Tuning a nanobody against SecB

Our target is the protein-export chaperone SecB from an unclassified Mesotoga: MKPKIAGFQLVSHTIRSLSFEIRGELKEVSLKPDLDLIPKYEIRRKDERLSGELCLDISYNLKSGKKIIIAFKAIITGLFVSTRNMQEEEFERFIKYSGTPMLIQMARGLLISISAEAGLTPPIIIPMINSTTCFEEK

Our starting nanobody, numbered sequentially along the chain, is: QVQLQESGGGLVQAGGSLRLSCKASGITVSNYAMTWYRQAPGKERELVALIGQLDRTETVDSVKGRFTISRDNVQNTVYLEMNNLKPEDTAVYYCNAKRAFRRRSYWGQGTQVTVSS

The predicted pose of the binder on its target:
């Protein structure tokens, strides 16, 4: 079976900022994960095509109580385009539901690699999120 | 509670200048697309200027070169610098804040700008 190529494509991405810190002693007690995402998004229309820039600020911390023991931050920007005529609302949904998990996966891969190099066994994996609800207003 | 409070409106003669302020509480303006709209009597509300979440700015052609939008993240405030004002600029000016991937936006109560001949 051959997959269809989507009318929505990633053109490029940039890791704008990346930090990883071990701020305390690693103990045998399990740490509580704390994931936070701040999206920024702009869209432009040129020549019947849409382009959009998604900048995702990803903060993933492992805590003992209120103390952050491991701190990971990544700011990743993706540039996306429509390859067919598309309404801005539809394009925003592609950015939200396809672009966001794509950038999170890039951060996930970075953290796996960095935590492994830091000697952590097993390496730290950012959990999968429910992308349909991650930006809902409460 | 999210609140947007506009200020800086008033009565000014044609050719004059005003600076409108939109002070926000309950949100961080740097995370929002911030837009100034205006509504003249008997007309629909129209976009005047915006500053996007990535700091790109746009103004409508009728005010281009005369109005400038900016953002002060320390004061959590968005400004509209209005120069060379014309009677056609008379309207209630509204501040709007919208975040990526959310339908809901926030509106201020508006500030009156009146430009006399």
């Amino acid at each position: 079976m051959k997959p269809k190529i989507a009318g929505f494509q990633l053109v490029s991405h940039t890791i704008r900022s990346l930090s990883f810190e071990i701020r305390g002693e690693l103990k045998e007690v399990s740490l509580k994960p704390d994931l936070d995402l701040i999206p920024k998004y702009e869209i432009r229309r040129k020549d019947e095509r849409l382009s959009g820039e998604l900048c995702l600020d990803i903060s993933y911390n492992l805590k003992s109580g209120k103390k952050i023991i491991i701190a990971f931050k990544a700011i990743i920007t993706g540039l996306f385009v429509s390859t067919r005529n598309m309404q801005e609302e539809e394009f925003e949904r592609f950015i939200k539901y396809s672009g966001t998990p794509m950038l999170i996966q890039m951060a996930r891969g970075l953290l796996i690699s960095i935590s492994a190099e830091a000697g952590l066994t097993p390496p730290i994996i950012i959990p999968m999120i429910n992308s349909t609800t991650c930006f809902e207003e409460k | 509670q999210v609140q947007l409070q506009e200020s800086g409106g008033g009565l000014v003669q044609a050719g004059g200048s005003l600076r409108l302020s939109c002070k926000a509480s309950g949100i961080t303006v740097s995370n929002y697309a911030m837009t100034w709209y205006r509504q003249a009597p008997g007309k629909e509300r129209e976009l005047v200027a915006l500053i996007g979440q990535l700091d790109r700015t746009e103004t409508v052609d009728s005010v281009k070169g005369r109005f400038t939008i900016s953002r002060d993240n320390v004061q959590n405030t968005v400004y509209l610098e209005m120069n060379n004002l014309k009677p056609e600029d008379t309207a209630v000016y509204y501040c709007n804040a919208k975040r990526a991937f959310r339908r809901r936006s926030y509106w201020g109560q508006g500030t009156q700008v009146t430009v006399s001949s």

All the structures and binding outcomes here come from computation, and none has been measured.

We begin with p.Ala100Phe/p.Phe101Trp/p.Arg104Lys, in the binder's CDR3. Ala100 rests on target Pro39, and Arg104 on target Glu137. Phe101 nestles among target Pro39, Tyr41, Leu54, Glu92, Ile95, Lys96 and Phe135. The variant is predicted to perform far worse than the starting design, which stays our reference. No reliable pose emerges, but two enlarged neighbors may overfill this largely hydrophobic pocket.

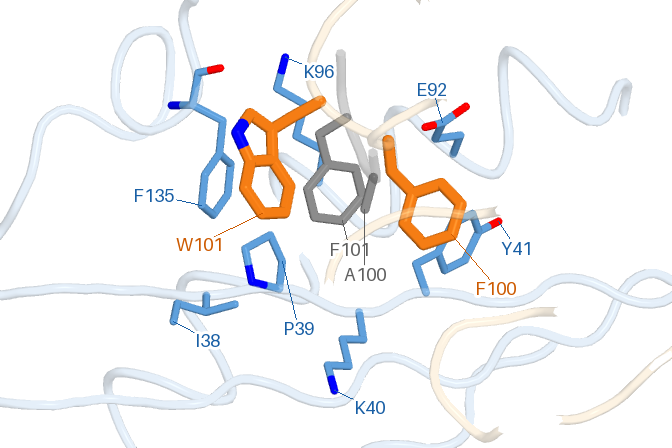
Here are p.Phe101Trp and p.Ala100Phe, overlaid on the earlier pose near target Pro39, Tyr41 and Phe135, with old side chains gray, new ones orange and target residues blue. Dashes in these pictures mark polar contacts in a single prediction; the text counts only contacts that most of the models share.

Next comes p.Asp55Phe/p.Arg102Ser. In CDR2, Asp55 makes a backbone hydrogen bond to target Glu42. In CDR3, Arg102 bonds to the backbone of target Phe135 and leans on Glu137. Predicted binding surpasses that of the reference, so both mutations carry forward. Phe55 keeps the backbone bond and lies across target Glu42, Arg44 and Glu53, while Ser102 only grazes Glu137. Binder Arg56 no longer crowds the like charge of target Arg44. Trading an acid near two glutamates for a ring that covers their side chains plausibly helps, though we cannot separate the mutations.

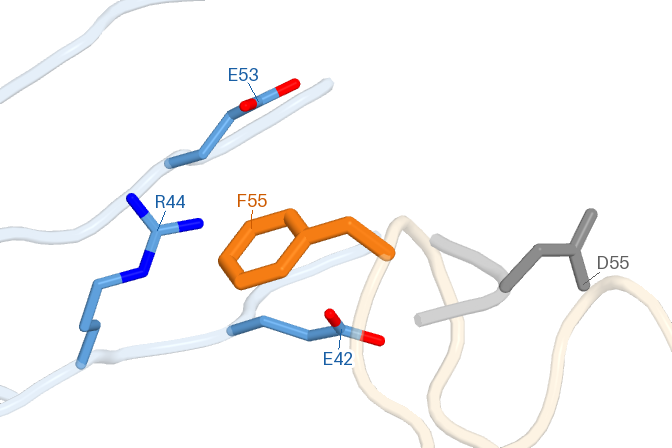
We see p.Asp55Phe beside target Glu42, Arg44 and Glu53.

Now take p.Arg103Ser/p.Arg104Lys. Arg103 has no lasting target contact, and Arg104 by now just brushes target Glu137. The computed verdict is beneficial, and this becomes the reference. Ser103 hydrogen-bonds to target Glu136, and Lys104 to the backbone of Glu137 and Lys138. Binder Tyr32 and Arg99 also engage Glu137. Shedding two bulky arginine groups may let CDR3 settle against the target's tail.

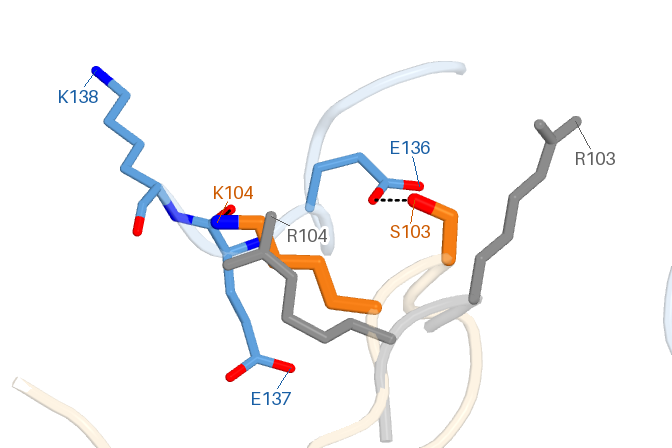
This view shows p.Arg104Lys and p.Arg103Ser with target Glu136, Glu137 and Lys138.

With p.Arg56Tyr/p.Lys104Thr, we change both Arg56, which lies against target Glu42 and bonds to it through the backbone, and the lysine holding the tail. For predicted binding, the pair is very harmful, and we discard it. There is no dependable pose to inspect. Threonine may be too short to reach the tail, and both mutations remove a positive charge beside a glutamate.

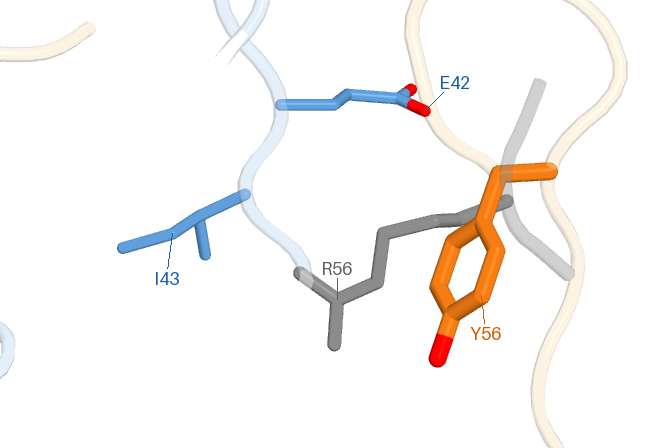
Overlaid on the earlier pose, p.Arg56Tyr appears with target Glu42 and Ile43.

The following step is p.Phe55Ser/p.Phe101Tyr. Phe55 covers target Glu42 and Arg44, and Phe101 fills the pocket by target Tyr41. The predicted verdict is sharply reduced binding, so the reference stands. The pose shifts: Tyr101 now bonds to the backbone of target Ile43 and touches Glu88, and binder Gln53 loses its hold on target Pro39 and Lys40. Ser55 keeps only its backbone bond. Perhaps the pocket does not accommodate the added hydroxyl, but the lost ring at 55 could matter as much.

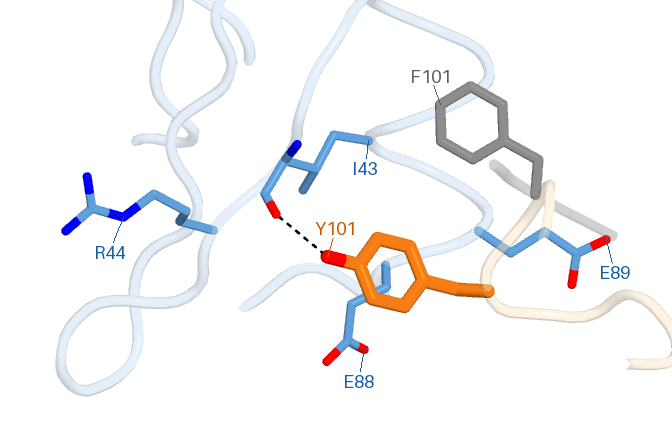
With the old binder laid onto the new pose, we see p.Phe101Tyr near target Ile43, Arg44, Glu88 and Glu89.

Consider p.Ser30Asp/p.Arg99Ile. Ser30, in CDR1, only skims target Lys40, while Arg99, in CDR3, spans target Pro39 and Glu137. These mutations are expected to make the binder far less potent at binding, and we set them aside. The model finds no convincing pose. Isoleucine lacks both the reach and the charge that seem to suit arginine to a site between a proline and an acid.

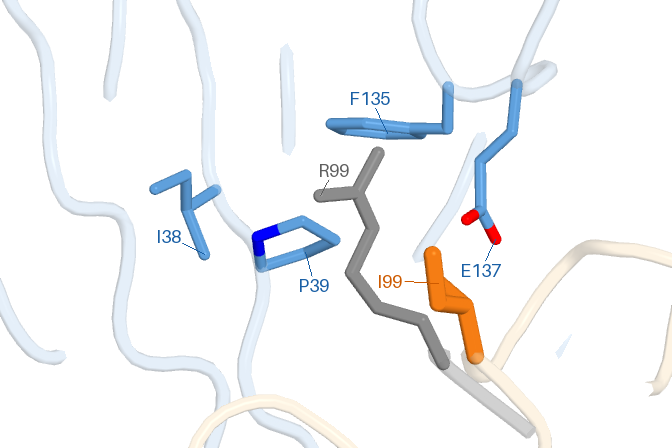
Here p.Arg99Ile is overlaid on the earlier pose, among target Ile38, Pro39, Phe135 and Glu137.

We turn to p.Arg56Asn/p.Phe101Ile, changing the arginine against target Glu42 and the ring in the pocket. This variant is predicted to perform far worse than the reference and is dropped. Its placement is uncertain. A branched isoleucine probably cannot fill the space as a flat ring does, and asparagine gives up the charge beside Glu42.

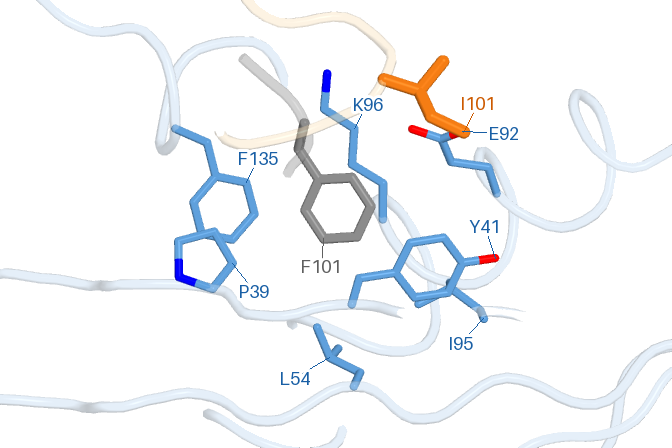
On the earlier pose, p.Phe101Ile is shown with target Pro39, Tyr41, Leu54 and Phe135.

Then we have p.Ser30Asp/p.Asn31Tyr/p.Thr57Ile. Ser30 skims target Lys40, its CDR1 neighbor Asn31 rests on target Ile38, and Thr57 in CDR2 makes no steady contact. Modelled binding surpasses that of the reference, and we keep all three. Asp30 forms a salt bridge and a backbone hydrogen bond with Lys40. Tyr31 offers Ile38 a broader, more hydrophobic face. Ile57 stays clear of the target, so contacts cannot explain any part it plays. Notice that Asp30 is tolerated here, which points to Ile99 as the likelier trouble in their earlier pairing.

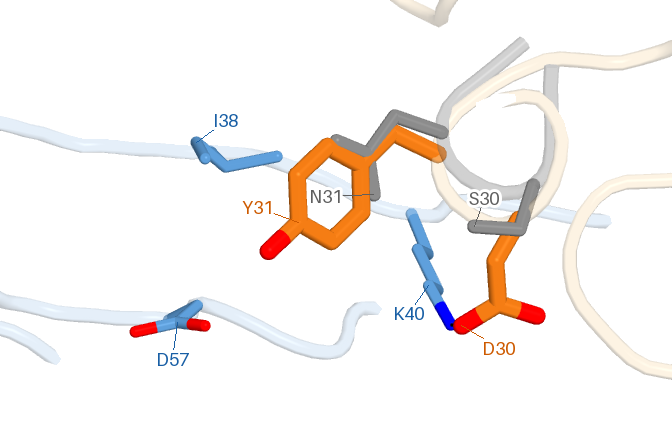
We see p.Asn31Tyr and p.Ser30Asp with target Ile38, Lys40 and Asp57.

Our next step is p.Gln53Phe/p.Phe55Asp/p.Phe101Leu. Gln53, in CDR2, hydrogen-bonds to the backbone of target Pro39 and Tyr41, Phe55 covers Glu42 and Arg44, and Phe101 occupies the pocket. The computed verdict is strongly detrimental, so nothing carries forward. No pose is trustworthy. Phenylalanine's side chain cannot make glutamine's hydrogen bonds, and both existing rings are gone, so any of the three could be responsible.

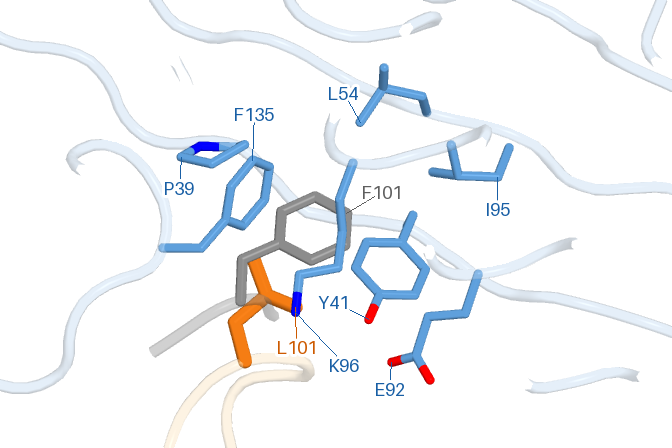
This is p.Phe101Leu among target Pro39, Tyr41, Leu54 and Phe135.

Now for p.Tyr31Ser/p.Arg99His/p.Tyr106Trp. Tyr31 sits on target Ile38, Arg99 spans Pro39 and Glu137, and Tyr106 in CDR3 hydrogen-bonds to that same glutamate. For binding, the combination is predicted to be very harmful, and the reference holds. Without a settled pose we can only infer that serine covers less of Ile38, while a shorter, mostly neutral histidine and the loss of tyrosine's hydroxyl loosen the grip on Glu137.

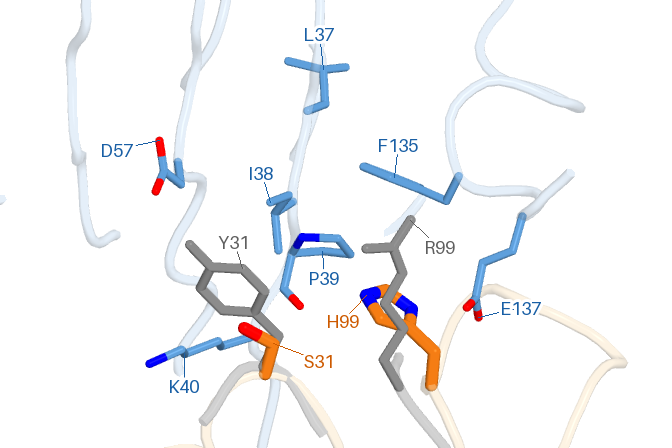
Laid onto the earlier pose, p.Arg99His and p.Tyr31Ser appear with target Ile38, Pro39 and Glu137.

In p.Phe55Asn/p.Ser102His, we replace the ring over target Glu42 and Arg44, along with a serine that now hydrogen-bonds to target Glu137. The modelled verdict is greatly reduced binding, and we leave both behind. Asn55 retains just the backbone bond, and binder Arg56 again approaches target Arg44. His102 still touches Glu137 but bonds to the backbone of target Phe135 instead. Lost packing and renewed charge repulsion probably outweigh that new bond.

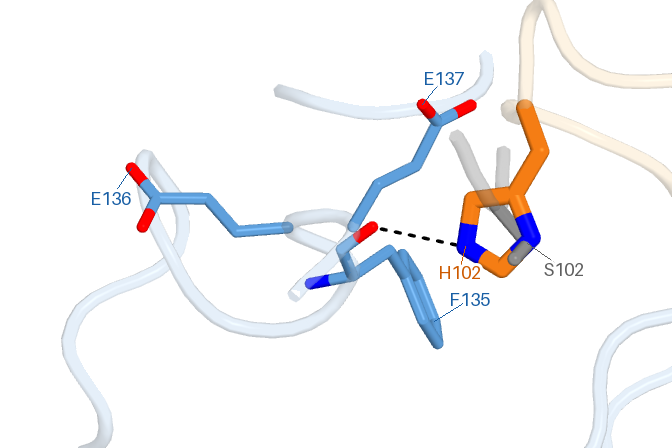
Here is p.Ser102His beside target Phe135, Glu136 and Glu137.

Take p.Asp30Gly/p.Phe55Leu/p.Ala100Gln. Asp30 pairs with target Lys40, Phe55 covers Glu42 and Arg44, and Ala100 tucks against target Tyr41. The changes are predicted to leave the binder much less potent at binding, so they are not kept. The model cannot place it reliably. Glycine cannot form the salt bridge and glutamine may crowd Tyr41, so we cannot tell whether leucine alone would serve at 55.

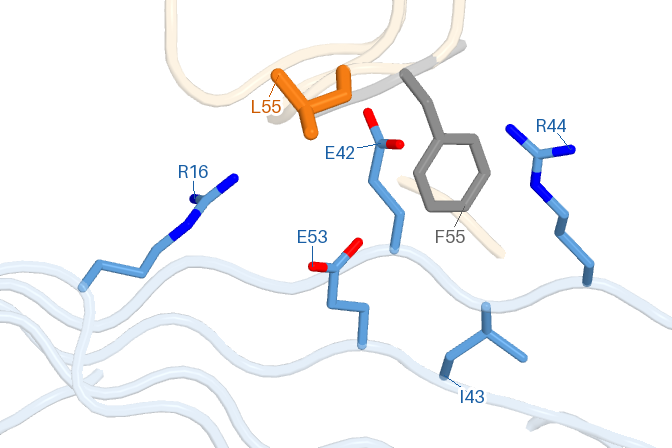
We see p.Phe55Leu with target Glu42, Arg44 and Glu53.

Next is p.Tyr32Asn/p.Phe55Asp. Tyr32, in CDR1, presses on target Glu137 and hydrogen-bonds to it, while Phe55 lies over Glu42 and Arg44. The variant is predicted to perform far worse than the reference, which remains in place. No clear pose results. Asparagine may fall short of Glu137, and aspartate puts an acid back near Glu42. Since the starting design docks with Asp55, that residue alone need not prevent docking.

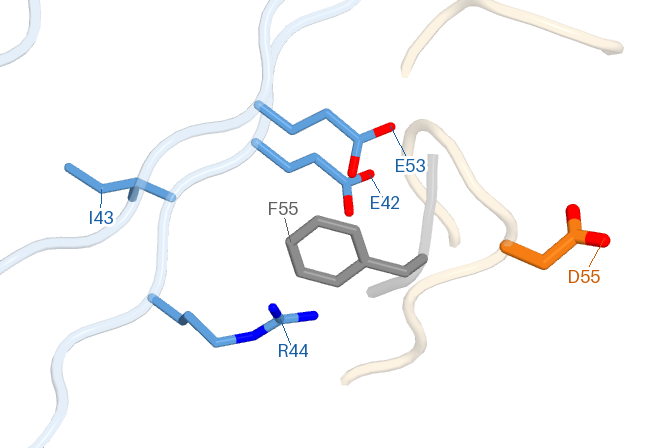
Overlaid on the earlier pose, p.Phe55Asp sits near target Glu42, Arg44 and Glu53.

We come to p.Phe55Gly/p.Ser103Glu/p.Lys104Arg. Phe55 covers target Glu42 and Arg44, while Ser103 and Lys104 hydrogen-bond along the tail, from target Glu136 to Lys138. Predicted binding trails far behind that of the reference, and we move on without these mutations. Gly55 keeps only the backbone bond, Glu103 makes no steady contact, and Arg104 hardly reaches Glu137. Binder Tyr32 also lets go of Glu137. An acid at 103 is probably repelled by this acidic stretch, compounding the lost packing at 55.

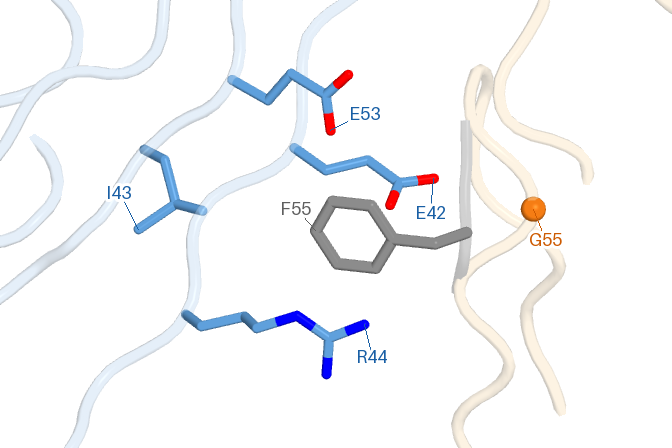
This view shows p.Phe55Gly with target Glu42, Arg44 and Glu53.

Consider now p.Gln53Phe/p.Phe55Gly/p.Ser103Gly. Gln53 bonds to the target backbone at Pro39 and Tyr41, Phe55 covers Glu42 and Arg44, and Ser103 bonds to Glu136. The computed verdict is severely detrimental, and the reference is unchanged. No credible pose appears, plausibly because the mutations weaken the hold on both strand and tail.

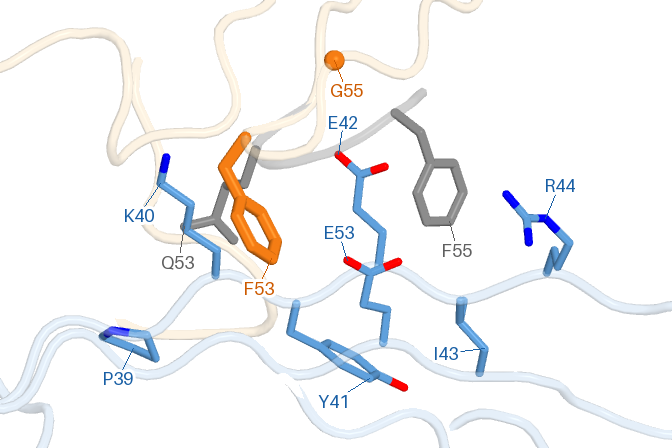
On the earlier pose, p.Gln53Phe and p.Phe55Gly are drawn with target Pro39, Tyr41, Glu42 and Arg44.

The best design overall, then, carries p.Ser30Asp/p.Asn31Tyr/p.Asp55Phe/p.Thr57Ile/p.Arg102Ser/p.Arg103Ser/p.Arg104Lys. It is predicted to bind far better than the start, with a confidently modelled interface.

Its sequence is: QVQLQESGGGLVQAGGSLRLSCKASGITVDYYAMTWYRQAPGKERELVALIGQLFRIETVDSVKGRFTISRDNVQNTVYLEMNNLKPEDTAVYYCNAKRAFSSKSYWGQGTQVTVSS

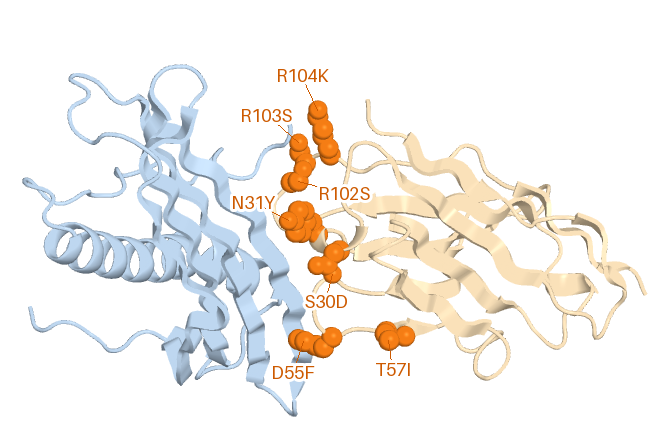
The whole final complex has the target in pale blue, the binder in pale orange and the changed side chains as orange spheres.

So what does this target want? Mutations always came in groups, so single-position preferences are inferences. Along the target strand from Ile38 to Arg44, the predictions favor a binder with tyrosine at 31 on Ile38, an acid at 30 facing Lys40, and glutamine at 53 bonding to the backbone. Binder residues 53 to 56 hold Glu42 through their own backbone, with phenylalanine at 55 as a cover and arginine at 56 kept clear of target Arg44. The pocket by target Tyr41 favors phenylalanine at 101, next to a small residue at 100.

At the target's acidic tail, the predictions favor hydrogen-bond donors: tyrosines at 32 and 106, arginine at 99, serines at 102 and 103, and lysine at 104. They argue against replacing either phenylalanine, enlarging 100, placing an acid at 55 or 103, or stripping away the donors around target Glu137.